Editing an antibody against signal peptidase I

The starting design was an antibody Fv modelled against signal peptidase I from Mesomycoplasma conjunctivae. Nothing here was made or tested at the bench: all structures and outcomes are computed.

Target: MSPTLQDKQILLAQKNIGNIKRNDIVIFDFNNQVFIKRVVALPRDLVQIDAEGKIFINNLFFKQSNNSFFFNSSWVIPDKSFFALGDNLDQSLDSRQLGTFLLKTIRLKIER

Starting design: VH: QVQLVQSGAEVKKPGSSVKVSCKASGYTFNTNSVHWVRQAPGQGLEWMGWIMRVNGRIQYNEKFKGRVTITADKSTSTAYMELSSLRSEDTAVYYCARFDLGEIYWGQGTTVTVSS VL: DIQMTQSPSSLSASVGDRVTITCKASQNIGEGLAWYQQKPGKAPKSLISSASYRLSGVPSRFSGSGSGTDFTLTISSLQPEDFATYFCQQYEDEPFTFGQGTKVEIK

Modelled complex:
């Protein structure tokens, strides 16, 4: 199957999953790699990390991170984008380092 | 610590409007969110909507669609909730609650009585 | 709308008792649940957010647990100041609905 046909099939799946919600686990492309991460914020959401590594989504506690490299950080998520975290915060390369990802890059979502 | 002071009690006639204020003292509130919750006499709590001005997000409970307007004034650290077309079932205590980095602070409540 | 159902609607207990209040959501809300205490004529006081995160200044006898649809607030040793009405609230999806409340009364 040609890469162009697979890209169209992935795009159709992304269109069918345009109802991405907070806490969905998604499979998406970034820098020619496939990522699997949890969506923690969507357009117009606020993500904050305080000086102690506590992560807040819209001012509500989400999770404690032991990695202090990102303390006192905040993001307002732009349109057509999402903020994603790995479930193991201390070993995950995710939006904390890479910034927001584009919703259009999502291939699939994984139901709990 | 942080205090939220709400405007005083109001008695209103059916069909009129009420605007309740909620001022944060001794603190700026540009990154927090403010929720509005009401409680009719002897009843439970009912969420009305919220505002987070810094990210441009304002959301209302559909139950109040078209009747509720939530705003904020950053220069005075004050949030407002206006409820129009008042009915007797809108008689309640109206609370503001400020959410800031996982902490939740409540105003003292504003009693609104709607009677003919 | 997500419905929140608390159990029991009221209970009688003595000082020193362990009290358990449950809250059930009509659909999966993950850990997006808060617990509040309210005394007559007073504003609610926040106890727990994110199902189990105890807020600043809340005594350690209060604890929360659960995820998905079933949640519990536990008071490990009831004190005189704990006689109040307790509410849960989901904040997973708007409108952020409350349970109907559980009144804890002195026996």
């Amino acid at each position: 199957m040609s890469p162009t046909l697979q890209d169209k099939q992935i795009l159709l799946a992304q269109k069918n999953i345009g109802n991405i919600k907070r806490n969905d686990i998604v499979i998406f492309d970034f820098n020619n790699q496939v990522f699997i991460k949890r969506v923690v914020a969507l357009p117009r959401d606020l993500v904050q990390i305080d000086a102690e590594g506590k992560i807040f989504i819209n001012n509500l506690f989400f999770k404690q991170s032991n990695n202090s490299f990102f303390f006192n950080s905040s993001w307002v998520i732009p349109d057509k984008s999402f903020f994603a975290l790995g479930d193991n915060l201390d070993q995950s390369l995710d939006s904390r380092q890479l910034g927001t990802f584009l919703l259009k890059t999502i291939r699939l979502k994984i139901e709990r | 610590q942080v205090q939220l002071v709400q405007s005083g009690a109001e008695v209103k006639k059916p069909g009129s409007s009420v605007k309740v204020s909620c001022k944060a003292s001794g603190y700026t509130f540009n990154t927090n969110s403010v929720h509005w919750v009401r409680q009719a006499p002897g009843q439970g709590l009912e969420w009305m909507g919220w505002i987070m001005r810094v990210n441009g997000r304002i959301q209302y409970n559909e139950k109040f669609k078209g009747r509720v307007t939530i705003t904020a004034d950053k220069s005075t650290s004050t949030a407002y909730m206006e409820l129009s077309s008042l009915r007797s079932e809108d008689t309640a205590v109206y609370y503001c609650a400020r959410f800031d980095l996982g902490e939740i602070y409540w105003g003292q409540g504003t009693t609104v009585t709607v009677s003919s | 709308d997500i419905q929140m159902t608390q159990s029991p609607s009221s209970l009688s207990a003595s000082v020193g008792d362990r009290v358990t209040i449950t809250c059930k959501a009509s659909q999966n809300i993950g850990e997006g649940l808060a617990w509040y205490q309210q005394k007559p004529g007073k504003a609610p006081k926040s106890l727990i957010s994110s199902a189990s995160y105890r807020l600043s200044g809340v005594p350690s006898r209060f604890s929360g647990s659960g995820s998905g649809t079933d949640f519990t607030l536990t008071i490990s040793s009831l004190q005189p100041e704990d006689f109040a009405t307790y509410f849960c609230q989901q904040y997973e999806d708007e409108p952020f609905t409350f349970g109907q409340g559980t009144k804890v009364e002195i026996k």

Numbering is sequential along each chain. Antibody residues are marked heavy or light; all others belong to the target.

The Fv sat over the target's N58–N59 loop and the strands beside it. Heavy S33 and the backbone of heavy G102 hydrogen-bonded to N59, while heavy W50 and heavy M52 lay against N58. Heavy F99 and light Y91 covered L60, and light S50 and light Y53 met F61. At the edges, CDR-H2 reached R44 and D45, and CDR-L3 reached N23. Each candidate was built on the best design so far, the baseline, and compared with it.

1. Heavy S33K, heavy N55E and light Y53G were predicted to bind far more weakly, with no reliable placement on the target. The edits replaced a small hydrogen-bond partner of N59, changed a contact with the R44 backbone and removed a ring from F61. Any of these could have been responsible.

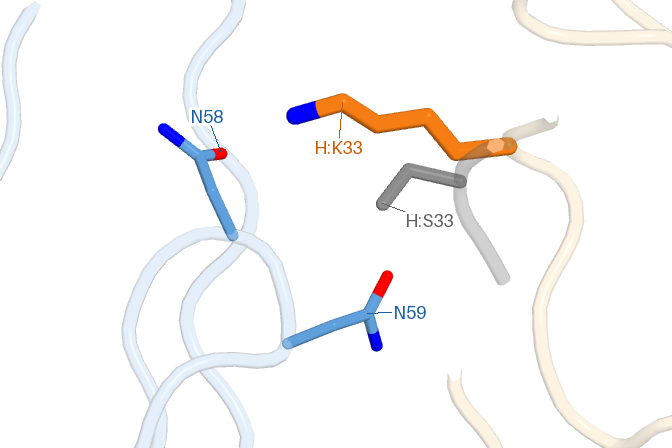
Heavy S33K overlaid on the earlier pose near target N58 and N59, with the old side chain gray, the new orange and the target's residues blue. Only one of the repeated predictions is pictured each time, with dashes for its possible hydrogen bonds; the description keeps to bonds found in a majority of the models.

2. The candidate carrying heavy G102S, light S50T and light E92V scored far below the baseline and could not be docked convincingly. All the original residues had made hydrogen bonds, to N59, F61 and N23 respectively. Valine's side chain cannot make one, and even serine may have crowded the glycine's close approach to N59.

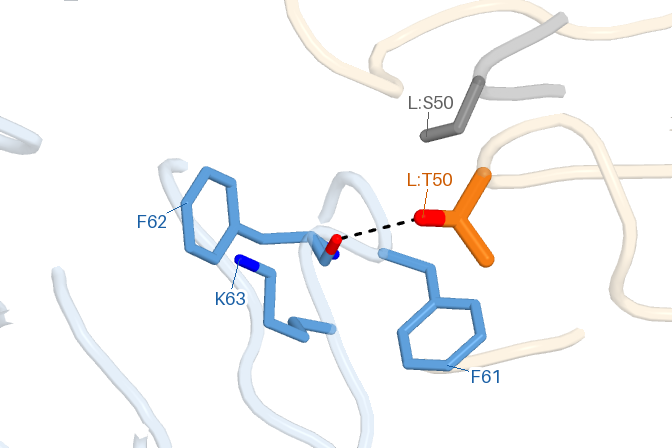
Light S50T beside target F61, F62 and K63.

3. Heavy G56R with heavy G102F was expected to reduce affinity sharply, and the binding geometry became uncertain. Heavy G56 had only grazed R44, where arginine would bring like charges together. Phenylalanine probably needed room that the backbone pairing with N59 did not leave.

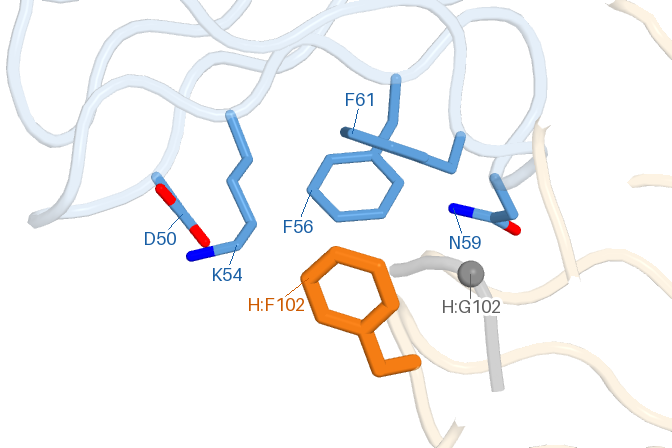
Heavy G102F among target F56, N59 and F61.

4. Together, heavy W50T, heavy D100L and light Y53W were expected to hurt badly. No dependable complex emerged. Threonine could hardly replace tryptophan's broad face against N58, though the larger ring at F61 or the leucine near N59 may also have mattered.

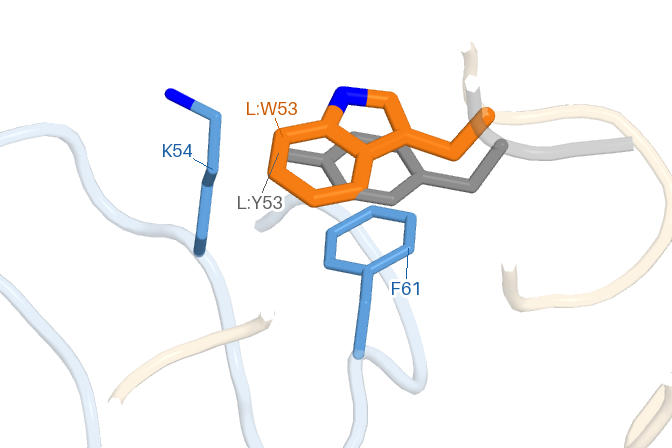
Light Y53W next to target K54 and F61.

5. Heavy N32H, heavy L101I and light Y53M scored far below the baseline, without a trustworthy pose. Heavy N32 had skimmed N59, heavy L101 had rested on Q48 and F56, and light Y53 on F61. These contacts did not explain so large a loss from fairly modest edits.

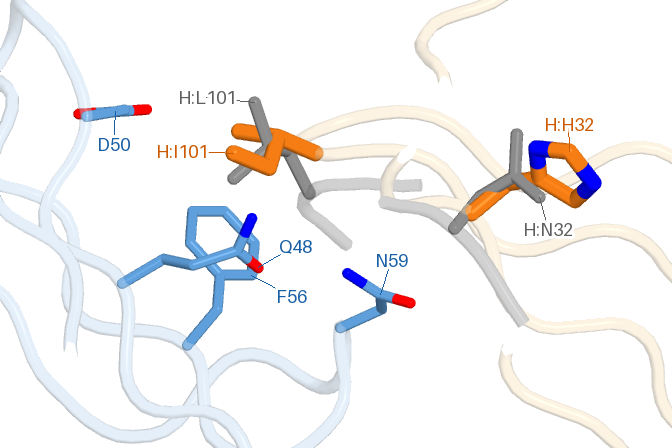
Heavy L101I and heavy N32H around target Q48, F56 and N59.

6. Heavy L101F and light E92Q left predicted affinity about the same, and the baseline stayed. The phenylalanine kept Q48 and F56 and also reached D50, so there was room for a ring. The glutamine hydrogen-bonded to the R22 backbone instead of N23, and the light-chain hydrogen bonds around F61 rearranged.

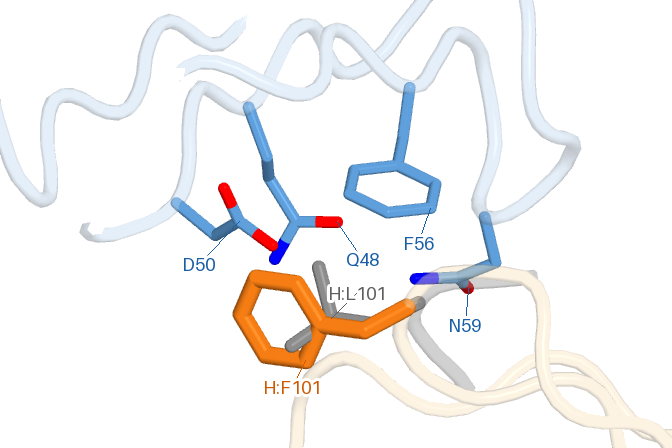
Heavy L101F against target Q48, D50 and F56.

7. With heavy S33R and light S49D, the Fv was predicted to bind far more weakly and had no well-defined position. As in candidate 1, a long cation replaced the serine at N59, suggesting limited space. However, the framework aspartate also put a charge near hydrophobic F61.

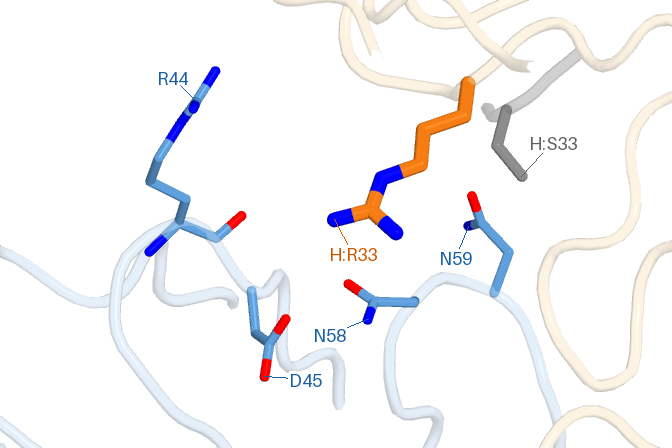
Heavy S33R overlaid on the earlier pose near target R44, D45, N58 and N59.

8. Heavy R57Y and light G30Y were predicted to bind far more tightly, and became the baseline. Heavy Y57 still lay against R44, giving up a salt bridge to D45 but also an unfavorable approach to R22. Light Y30 reached N23 and R112, where glycine had made no lasting contact, and heavy F99 gained a backbone hydrogen bond to N59. Aromatic faces suit arginine's flat guanidinium group, so either tyrosine may have contributed.

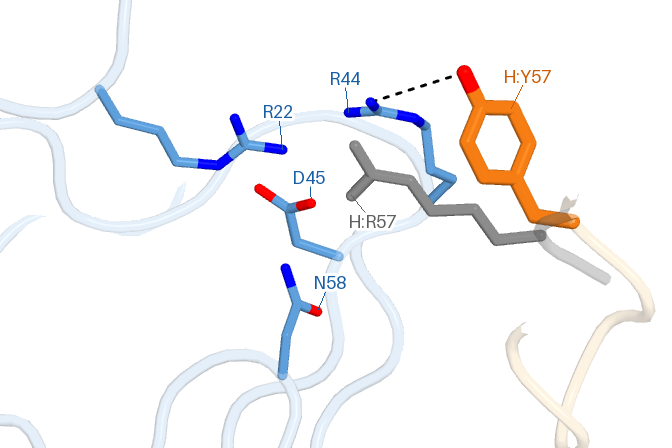
Heavy R57Y among target R22, R44 and D45.

9. Heavy Y57H, light Y53S and light Y91D were expected to reduce affinity greatly, and no credible pose remained. The tyrosines had covered R44, the K54–F61 patch and L60, respectively. Smaller polar replacements probably lost too much packing, with aspartate an awkward neighbor for leucine.

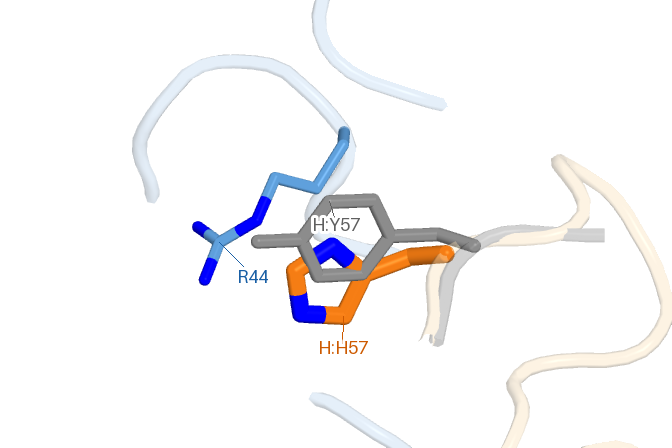
Heavy Y57H overlaid on the earlier pose at target R44.

10. The combination of heavy T31A, light Y53G and light E92M scored far below the baseline, its placement unresolved. Heavy T31 had bonded to N59 through the backbone, which alanine could in principle preserve. Losing the ring on K54 and F61, or the hydrogen bond to N23, offered other explanations.

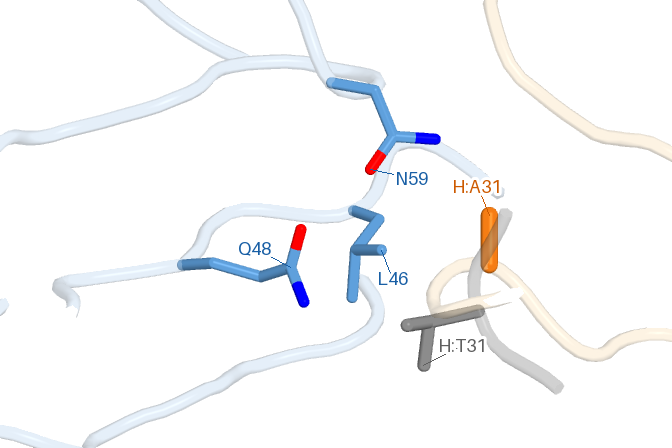
Heavy T31A near target L46, Q48 and N59.

11. Light Y30E and light Y91I were expected neither to help nor to hurt, and were not kept. Glutamate stayed against N23 and formed a salt bridge with R112, while isoleucine still covered L60. Heavy W50 and heavy M52 lost some packing, perhaps offsetting any gain.

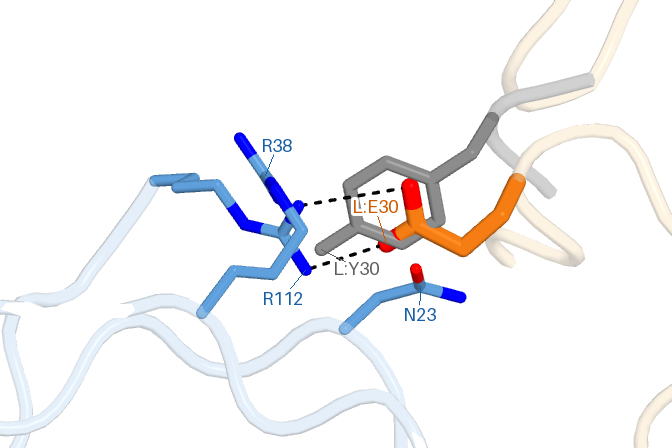
Light Y30E beside target N23, R38 and R112.

12. Heavy M52R, heavy F99Y and light Y91H were expected to enhance affinity, and all were carried forward. Methionine had rested on R44, D45 and L46; arginine instead formed a salt bridge with D45 and a hydrogen bond to N58, despite nearing R22. Both new rings stayed on L60, and light E94 paired with R22. The added polar contacts plausibly helped, though no edit was tried alone.

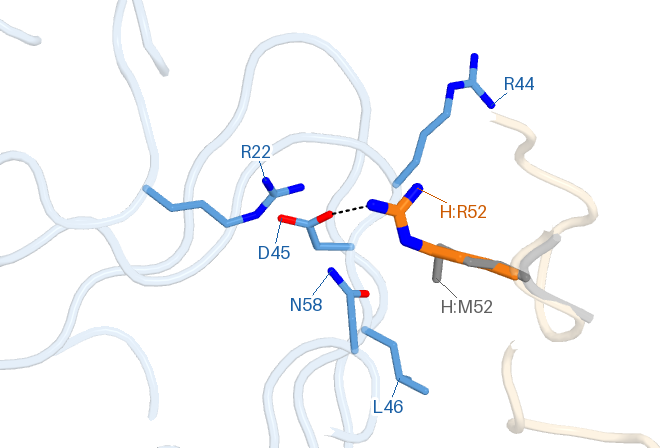
Heavy M52R among target R22, D45, L46 and N58.

13. Heavy N55D with light F96H scored level with the baseline, which was retained. Aspartate traded a hydrogen bond to the R44 backbone for a salt bridge with its side chain. Heavy R52 took up that backbone and left D45, so the changes may have cancelled. Light position 96 stayed essentially clear of the target.

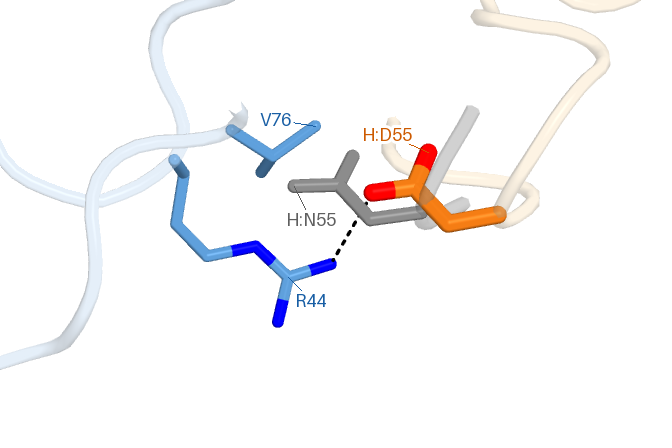
Heavy N55D near target R44 and V76.

14. The pairing of heavy N55R and heavy G102L was predicted to bind far more weakly and gave no convincing complex. Arginine would face positively charged R44 where asparagine had made a hydrogen bond. Leucine, like serine and phenylalanine before it, may have obstructed the backbone contact with N59.

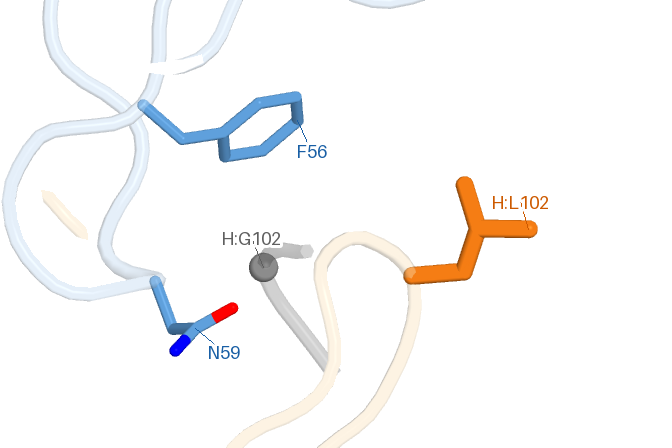
Heavy G102L overlaid on the earlier pose beside target F56 and N59.

15. Heavy W50F, heavy D100E and light S50F were expected to hurt. The smaller ring at heavy 50 no longer reached N58, and heavy R52 lost its N58 packing and D45 salt bridge. Light F50 lay against F61 and F62 but gave up serine's hydrogen bond, while heavy E100 remained marginal to N59. The added packing apparently did not cover the losses.

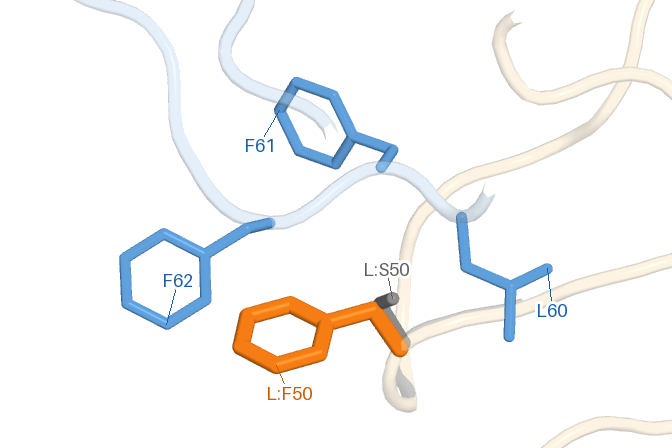
Light S50F against target L60, F61 and F62.

16. Heavy W50S, heavy R52W and light H91V scored far below the baseline. Serine lost touch with N58, and the new tryptophan lay against it without arginine's polar bonds. Valine still covered L60, but the heavy Y99 bond to N59 and the light-chain salt bridges to K21 and R22 disappeared, suggesting a wider loosening.

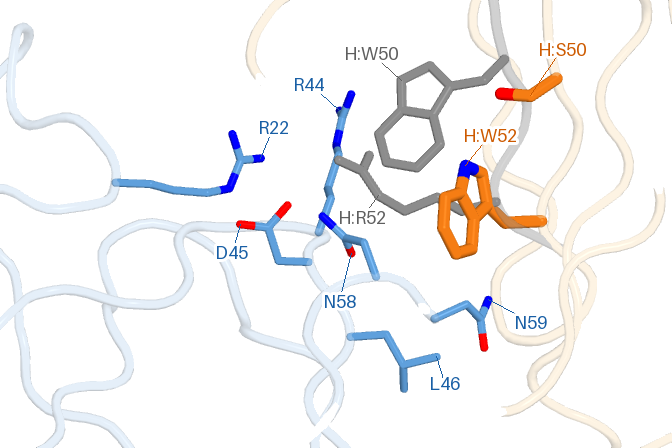
Heavy R52W and heavy W50S around target D45, N58 and N59.

17. A large drop in affinity was predicted for heavy Y57F, heavy G102S and light E31L, with no reliable pose. Phenylalanine retained a ring for R44, and light E31 had made no persistent contact. That left the glycine at N59 as the likeliest cause, though unproven.

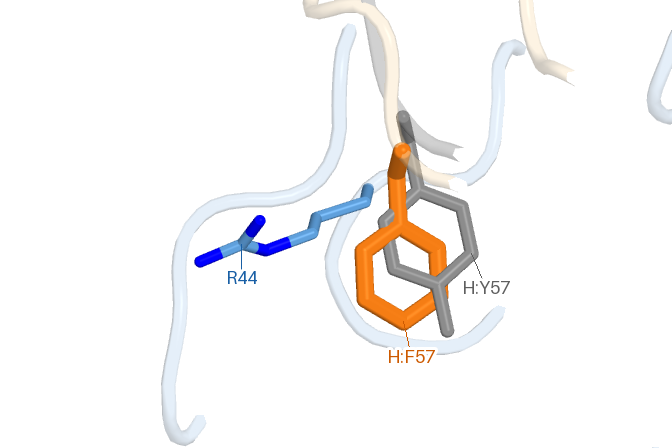
Heavy Y57F beside target R44.

18. Heavy N32S, light E92Y and light E94Y were predicted to bind more tightly, and became the baseline. Light Y92 exchanged the N23 contact for hydrogen bonding with R22 that involved both backbones. Light Y94 gave up the R22 salt bridge without a replacement, and heavy S32 still only brushed N59. Heavy R52 moved from D45 to the R44 backbone. The new hydrogen bonds may have outweighed the lost charge pairs.

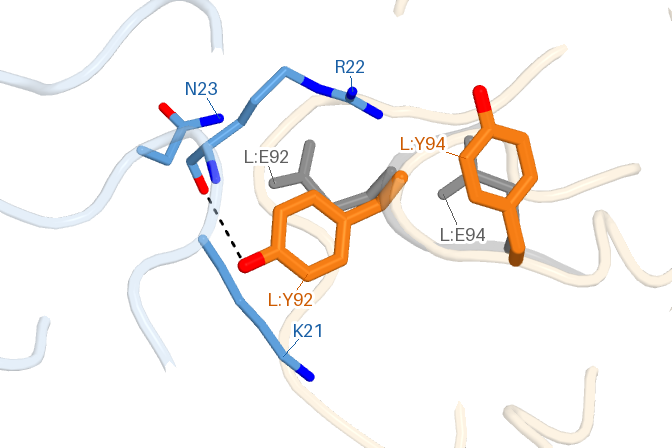
Light E92Y and light E94Y near target K21, R22 and N23.

Candidate 18 was the best overall, scoring far above the start with a confidently modelled interface. It carried heavy N32S, M52R, R57Y and F99Y, and light G30Y, Y91H, E92Y and E94Y.

Final design: VH: QVQLVQSGAEVKKPGSSVKVSCKASGYTFNTSSVHWVRQAPGQGLEWMGWIRRVNGYIQYNEKFKGRVTITADKSTSTAYMELSSLRSEDTAVYYCARYDLGEIYWGQGTTVTVSS VL: DIQMTQSPSSLSASVGDRVTITCKASQNIYEGLAWYQQKPGKAPKSLISSASYRLSGVPSRFSGSGSGTDFTLTISSLQPEDFATYFCQQHYDYPFTFGQGTKVEIK

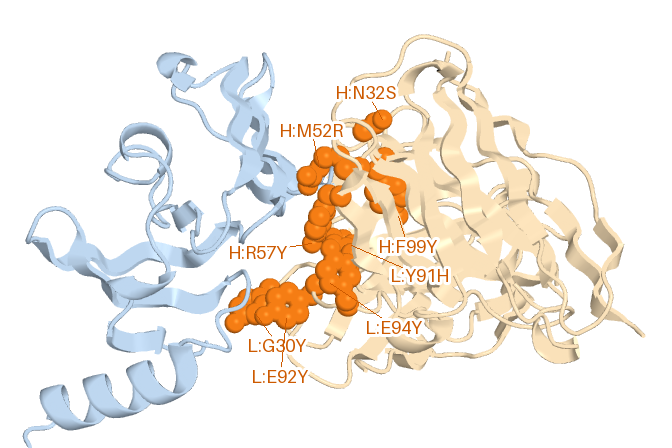
The final complex, with the target pale blue, the binder pale orange and side chains that differ from the start as orange spheres.

The predictions favor a close backbone fit around target N59, made in the final design by heavy T31, Y99, L101 and G102. They favor tryptophan at heavy 50 and arginine at heavy 52 for N58, and rings at heavy 57 for R44, heavy 99 for L60 and light 53 for K54 and F61. Light S50 supplies a small hydrogen-bonding side chain at F61. Leucine or phenylalanine at heavy 101 suits Q48 and F56, and light 91 tolerates a ring or isoleucine over L60. On the basic rim, light Y30 covers N23, light Y92 bonds to R22 and light D93 pairs with K21, although extra salt bridges did not reliably improve predicted binding.

The predictions disfavor replacing heavy G102 or light Y53, shrinking heavy W50, and placing long cations at heavy 33 or arginine at heavy 55 or 56 beside R44. Because edits always came in groups, these are patterns across candidates rather than isolated effects.